# Mutating a minibinder against a DUF922 protein

Our target is a DUF922 domain-containing protein from Bacteroidota.

Target sequence: MKTLFLSLLFTSNLIQAQAQSRLWDWDDIDLSWSDFSPRQTMPDQRTASIYVHNAFGWESSGRRDQVIIQVRSELTTNREQSSVKASFIKNASREDKQALLKHEKGHLVIAYLKQYWLQDTLLRAPLTLHNYKAEIRNINNYLNQKADALNMAYDKETRHSIIEDAQKAWEDKLLGMLNQYRQHNAPLLRLVELTLYVPGKQVN

Starting binder sequence: DEDDFELHDRGTFDPETGELLFMFVRVSYRSEAAAERAMQEIIDYAISLGATDYTAELYFKDDRFFVDVLYIKPGYVPPN

The predicted pose of the binder on its target:
Amino acid sequence: MKTLFLSLLFTSNLIQAQAQSRLWDWDDIDLSWSDFSPRQTMPDQRTASIYVHNAFGWESSGRRDQVIIQVRSELTTNREQSSVKASFIKNASREDKQALLKHEKGHLVIAYLKQYWLQDTLLRAPLTLHNYKAEIRNINNYLNQKADALNMAYDKETRHSIIEDAQKAWEDKLLGMLNQYRQHNAPLLRLVELTLYVPGKQVN
Amino acid sequence: DEDDFELHDRGTFDPETGELLFMFVRVSYRSEAAAERAMQEIIDYAISLGATDYTAELYFKDDRFFVDVLYIKPGYVPPN
């Protein structure tokens, strides 16, 4: 019997239905040059490199036949680890600065997508009392690999913002993916609450 | 029922590597035998997650047998 999975899916659907919001716009992505530290030299000869910090962990509590698991995955930009070439910020045109910033927003959008993938996947996962910590880790690792592949394709096809047509196509693609999620007002996953039924004496 | 438990745990994985950085498990049972079995299972699980230098305690308090297992990666500072 898959009653536990039905209960988890039902709870997830109720939460998502209550979080209706307007469609994402690229301008809604909160990123500015103040999120970057100017540097004299850059690794890999990039002009800019965003670092998105992720805090990932769990808390759980339970007794007898039920465990409640709270997973936290928080994203923040990190000014100390995000960098931009100082000469670019000082000397580049407003248009060039805006174009590169639009590109860096794509990396942040991919991080947002991974958060929604994490929520969806955790809510459907067949967790057990004995394996949920490893399962949460494995799910996050898998989704990181998916996000990494998307980031790599994005940078390769756009040449890090240089190919304007590719950049626009990717913006449209990423927005389309993001707009499958109606939680616009709360785009970052701070808390996913799962209820795990512990089968004490159910023997097949 | 001697298999009835009370559980509180928390921990942190490195979000990029999956490495276990911190884990604290507290579970209690009405029976010492159940707590002893749980302690070994929790230790084995912590090792399987990557714990290399853990502490484990079993103690009696408030009519229950408690098991605490703690792992902190060397150099990591747990939140709160």

Every structure and binding outcome we discuss is a computational prediction, not a measurement.

## T12E

We begin in the binder's first strand, where Thr12 only grazes the target's Phe56, Gly57 and Trp58. With glutamate here, predicted binding is stronger. This mutant becomes the reference, the design on which we build until another surpasses it.

Glu12 rests against target Gly57, and binder Phe13 now reaches target Ile136, although binder Pro15 loses a backbone hydrogen bond to target Asn140. No salt bridge appears, so the benefit may come from how the strand sits more than from the added charge.

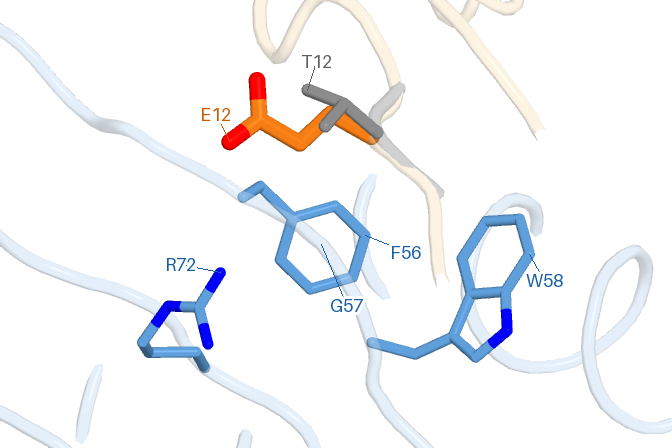
T12E beside target Phe56, Gly57 and Trp58, with the old side chain gray, the new one orange and target residues blue. Each close-up shows one of several predicted models, with close polar atoms joined by dashes; a bond that most other predictions lack is treated as absent in the text.

## D3N

Near the binder's N-terminus, Asp3 forms a salt bridge with target Lys201. Asparagine keeps its shape and removes its charge. Predicted binding is about the same, so Asp3 stays.

Asn3 merely brushes target Arg64 and Lys201. The salt bridge seems to be worth little, as is common where water competes for the charges.

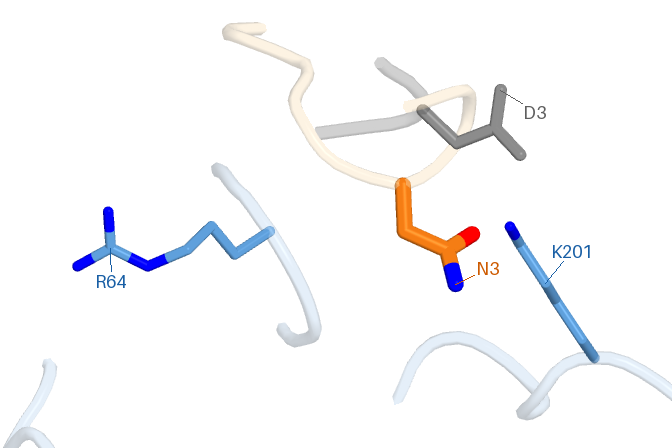
D3N with target Arg64 and Lys201.

## H8Y and Y45F

Now take two mutations together. His8, in the binder's first strand, lightly contacts target Ser60 and Ser61. Tyr45, in its first helix, lies against target His130, Asn131 and Lys133 and hydrogen-bonds to the backbone of Asn131, Lys133 and Ala134. The pair gives stronger predicted binding, and both mutations enter the reference.

Tyr8 leans on target Glu59 and hydrogen-bonds to it. Phe45 gives up the hydrogen bonds but stays against target Lys133 and Ala134. The longer reach of Tyr8 may help, or a nonpolar ring may suit position 45; we cannot separate the two.

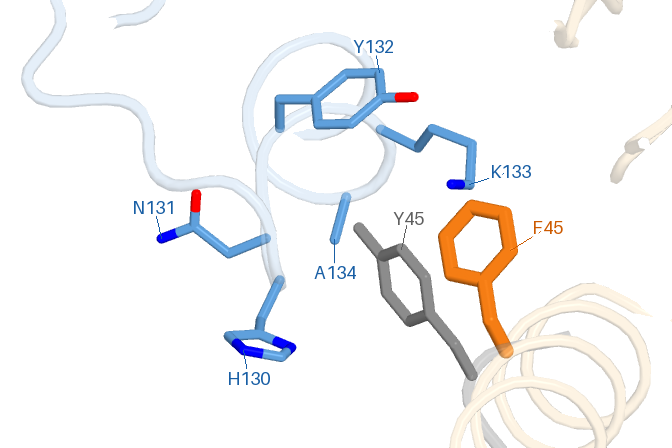
Y45F with target His130 through Ala134.

## E6Y and D9I

Binder Glu6 hardly meets target Gly62 and Arg63. Binder Asp9 hydrogen-bonds to target Trp58, Ser60 and Tyr132 and forms a salt bridge with Lys133. With tyrosine at 6 and isoleucine at 9, predicted binding is far weaker, and we keep the reference.

This mutant cannot be placed reliably on the target, so we have no new contacts to read. Isoleucine's side chain can make none of aspartate's polar bonds, which is the likely cause, though Tyr6 may contribute.

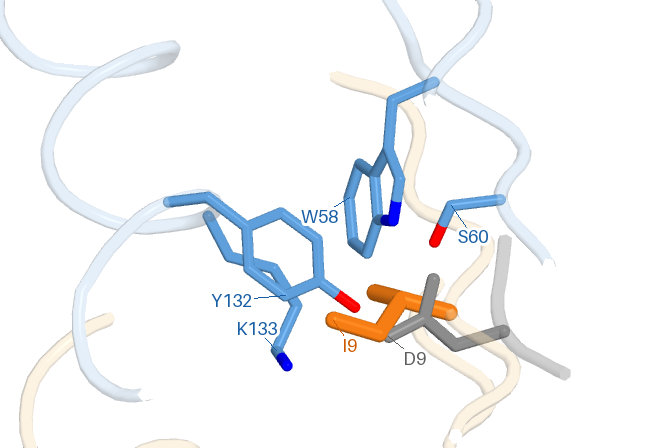
D9I laid onto the reference pose, with target Trp58, Ser60, Tyr132 and Lys133.

## E2D

Binder Glu2 pairs with target Lys201, and aspartate shortens it by one carbon. Predicted binding holds steady, leaving the reference as it is.

Asp2 still makes the salt bridge, presumably because the chain end can adjust to either length.

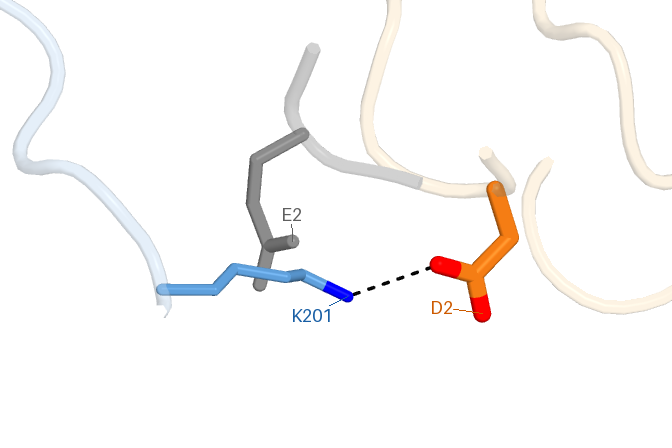
E2D with target Lys201, the old binder laid onto the new pose.

## F5Y and L49Q

The binder's loop residue Phe5 nestles among target Gly62, Arg63, Arg64, Val67, Leu129 and Val198, while its helical Leu49 touches target Arg137. What happens when both become more polar? Predicted binding is weaker, and neither mutation is kept.

Tyr5 loses contact with target Gly62, Leu129 and Val198, while Gln49 hydrogen-bonds to target Arg137. A hydroxyl probably fits poorly among those nonpolar side chains, but replacing Leu49 could also carry a cost.

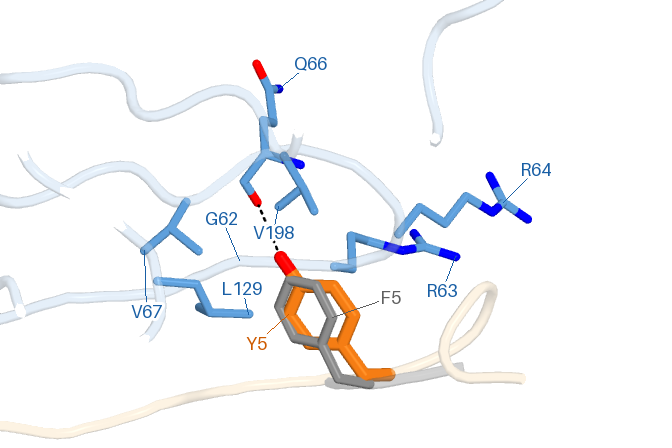
F5Y among target Arg63, Arg64, Val67, Leu129 and Val198.

## L20F and E41D

Binder Leu20 reaches from a loop to target Trp58, and binder Glu41 hydrogen-bonds from the helix to target His130. Enlarging the first and shortening the second leaves predicted binding much as before. The reference stands.

Phe20 contacts target Trp58, Lys133 and Arg137, whereas Asp41 finds no lasting partner. A gain may offset a loss, or both may matter little.

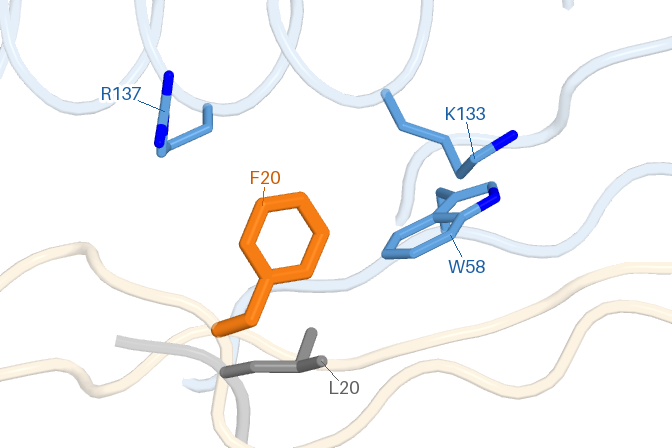
L20F with target Trp58, Lys133 and Arg137.

## G11V and E12L

Back on the binder's strand, Gly11 pairs its backbone with target Trp58, and Glu12 lies over target Phe56 and Gly57. With valine and leucine in their places, we see no clear change in predicted binding, and we carry neither forward.

Val11 keeps the backbone bond and adds contact with target Trp58, while Leu12 only skims the glutamate's partners. There is evidently room for a side chain at 11, and in this pairing the charge at 12 seems dispensable.

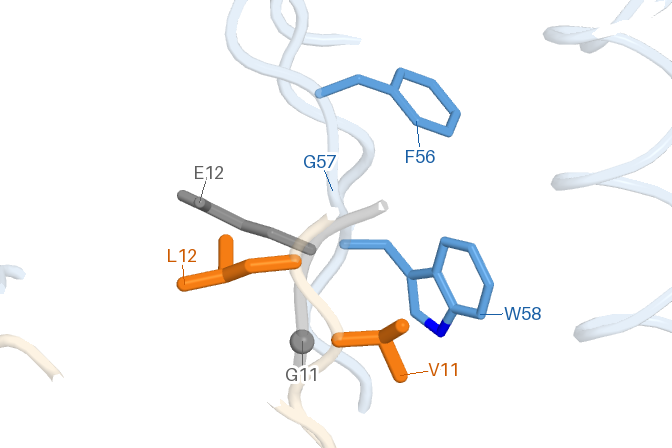
G11V and E12L along target Phe56, Gly57 and Trp58.

## D3Q and E16D

These are both binder loop positions: Asp3 touches target Lys201, and Glu16 hydrogen-bonds to target Tyr51. The double mutant is level with the reference in predicted binding and is set aside.

Gln3 bonds to the backbone of target Pro199, and the shorter Asp16 scarcely reaches target Tyr51. Trading one peripheral hydrogen bond for another appears to count for little.

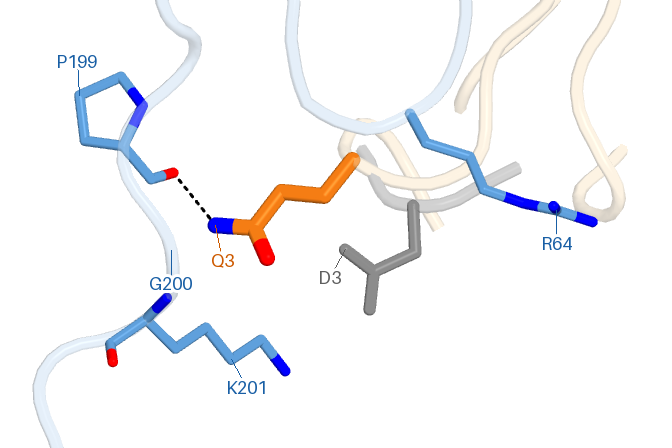
D3Q with target Arg64, Pro199, Gly200 and Lys201.

## R10K

Arg10, on the binder's strand, lies alongside target Glu59. Lysine preserves the positive charge. Predicted binding is essentially unchanged, and Arg10 remains.

Lys10 makes the same contact, suggesting that arginine's guanidinium group has no special role here.

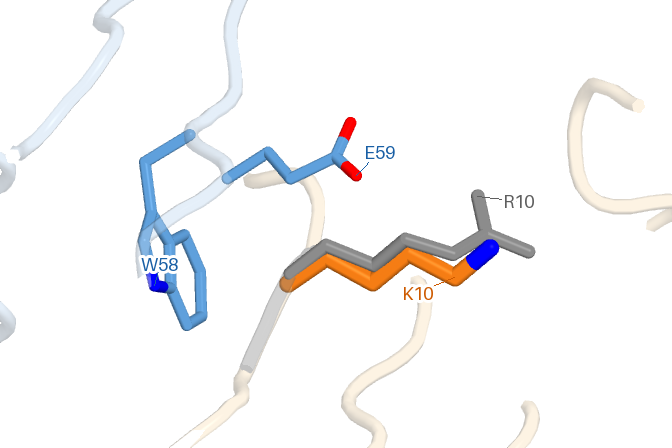
R10K with target Trp58 and Glu59.

## F5W

We return to binder Phe5, between the target's Gly62 to Arg64 stretch and its Val67, Leu129 and Val198. A larger ring, tryptophan, yields similar predicted binding, so the reference keeps phenylalanine.

Trp5 retains all those neighbours and adds a hydrogen bond to the backbone of target Arg64, while polar links to target Lys201 and Tyr51 drop out elsewhere. The site seems to accept either ring, provided it stays against the nonpolar residues.

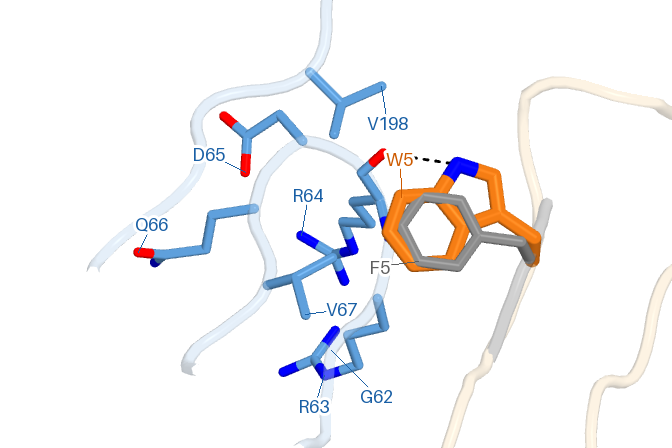
F5W among target Gly62, Arg63, Arg64, Val67 and Val198.

## E6N

Binder Glu6, only faintly in touch with target Gly62 and Arg63, becomes asparagine. This makes no real difference to predicted binding, and we stay with Glu6.

Asn6 is just as loosely engaged, so the acid probably gains little from the nearby target arginine.

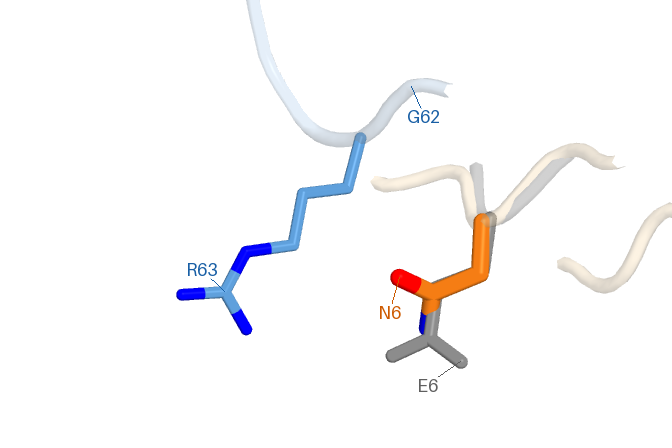
E6N with target Gly62 and Arg63.

## F5M and L7E

Binder Phe5 and Leu7 share target Val67, with Phe5 also reaching target Leu129 and Val198, and Leu7 target Tyr132. Here they become methionine and glutamate. Predicted binding is much weaker, and the mutant is dropped.

Both keep their backbone hydrogen bonds, to target Arg64 and Gly62, but lose their side-chain packing. Binder Asp9 also loses its close fit against target Trp58 and Tyr132. Removing the ring and putting a charge beside a nonpolar patch could each be costly.

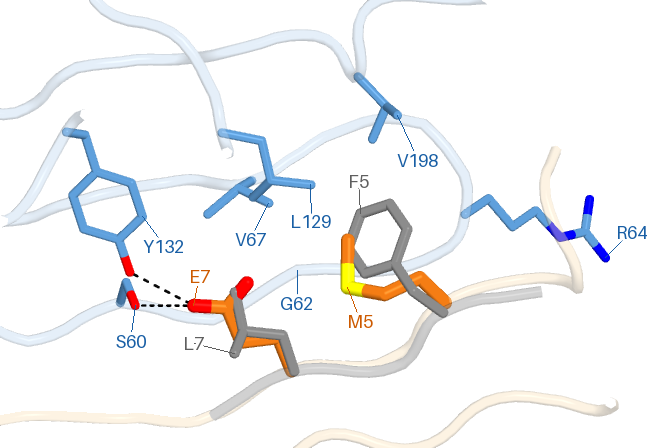
F5M and L7E with target Gly62, Arg64, Val67, Leu129, Tyr132 and Val198.

## F5A and L7M

The same two binder residues around target Val67 now become alanine and methionine, both nonpolar. The result is far weaker predicted binding, so the reference holds.

Met7 contacts target Gly62, Val67 and Leu129 but not Tyr132, and Ala5 keeps only its backbone bond to target Arg64. Both mutants lacking a ring at 5 fare badly, which points to that ring, although each also alters Leu7.

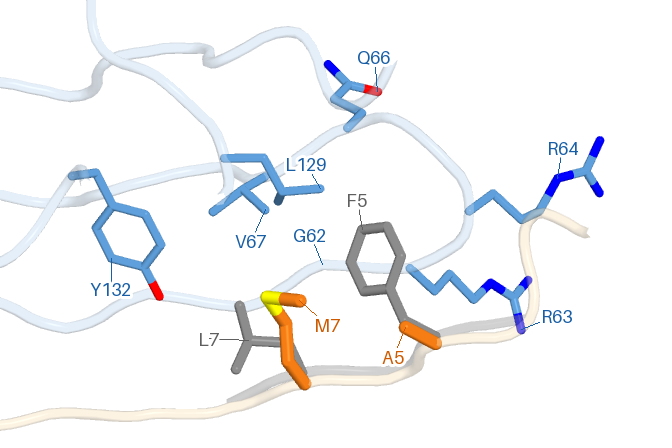
F5A and L7M with target Gly62, Arg64, Val67, Leu129 and Tyr132.

## G11S and L20V

Binder Gly11 bonds to the backbone of target Trp58, and binder Leu20 rests against that same residue. With serine at 11 and valine at 20, predicted binding weakens sharply, and we adopt neither.

Ser11 keeps the backbone bond and touches the tryptophan, but Val20 makes no stable contact. Binder Asp9 loses its packing with target Trp58 and a hydrogen bond to target Ser60. Since mutants with Val11 or Phe20 are tolerated, the likely trouble is too short a side chain at 20, a polar one at 11, or both.

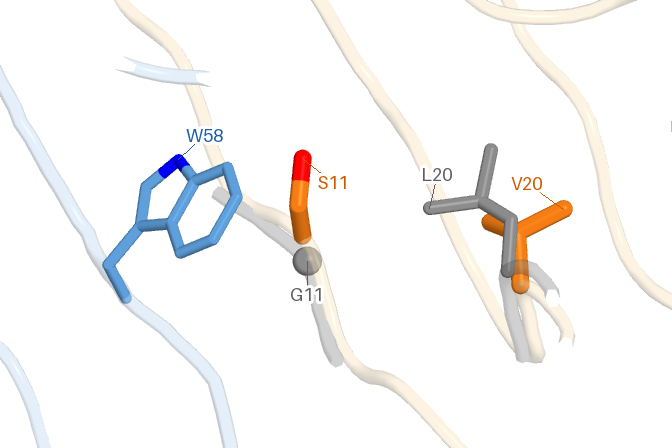
G11S and L20V around target Trp58.

## The design with H8Y, T12E and Y45F

The best design overall carries these three mutations, and its predicted binding is far stronger than that of the start, with a confidently modelled interface.

Final binder sequence: DEDDFELYDRGEFDPETGELLFMFVRVSYRSEAAAERAMQEIIDFAISLGATDYTAELYFKDDRFFVDVLYIKPGYVPPN

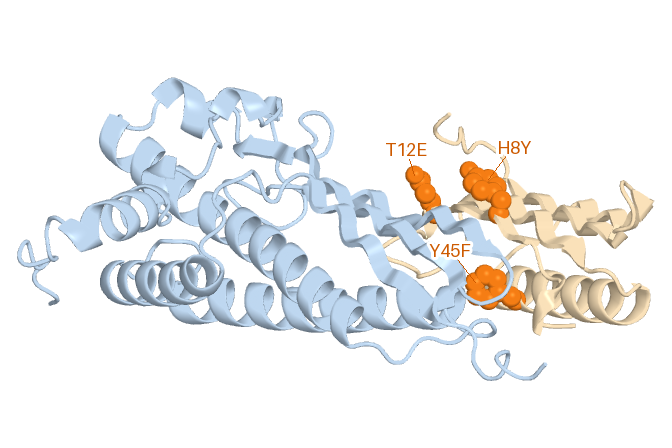
The final complex, with the target pale blue, the binder pale orange and the side chains from H8Y, T12E and Y45F as orange spheres.

So what does this target want? The predictions favor a binder strand running along target Phe56 to Arg64, held by backbone hydrogen bonds from positions 5, 7, 9, 11 and 13. That pairing alone appears insufficient. At one end, the favored binder has phenylalanine or tryptophan at 5 and leucine at 7, covering the nonpolar patch around target Val67. In the middle, its Asp9 ties together target Trp58, Ser60, Tyr132 and Lys133. Farther along, its Phe13, Met23 and a large nonpolar residue at 20 gather around target Trp58, although 13 and 23 are never varied.

The predictions also favor Glu12 over threonine, and Tyr8 together with Phe45. Binder positions 2, 3, 6, 10 and 16 accept modest polar swaps. What they advise against, always on the evidence of paired mutations, is removing or hydroxylating the ring at 5, charging position 7, making position 9 nonpolar, and combining serine at 11 with a shorter side chain at 20.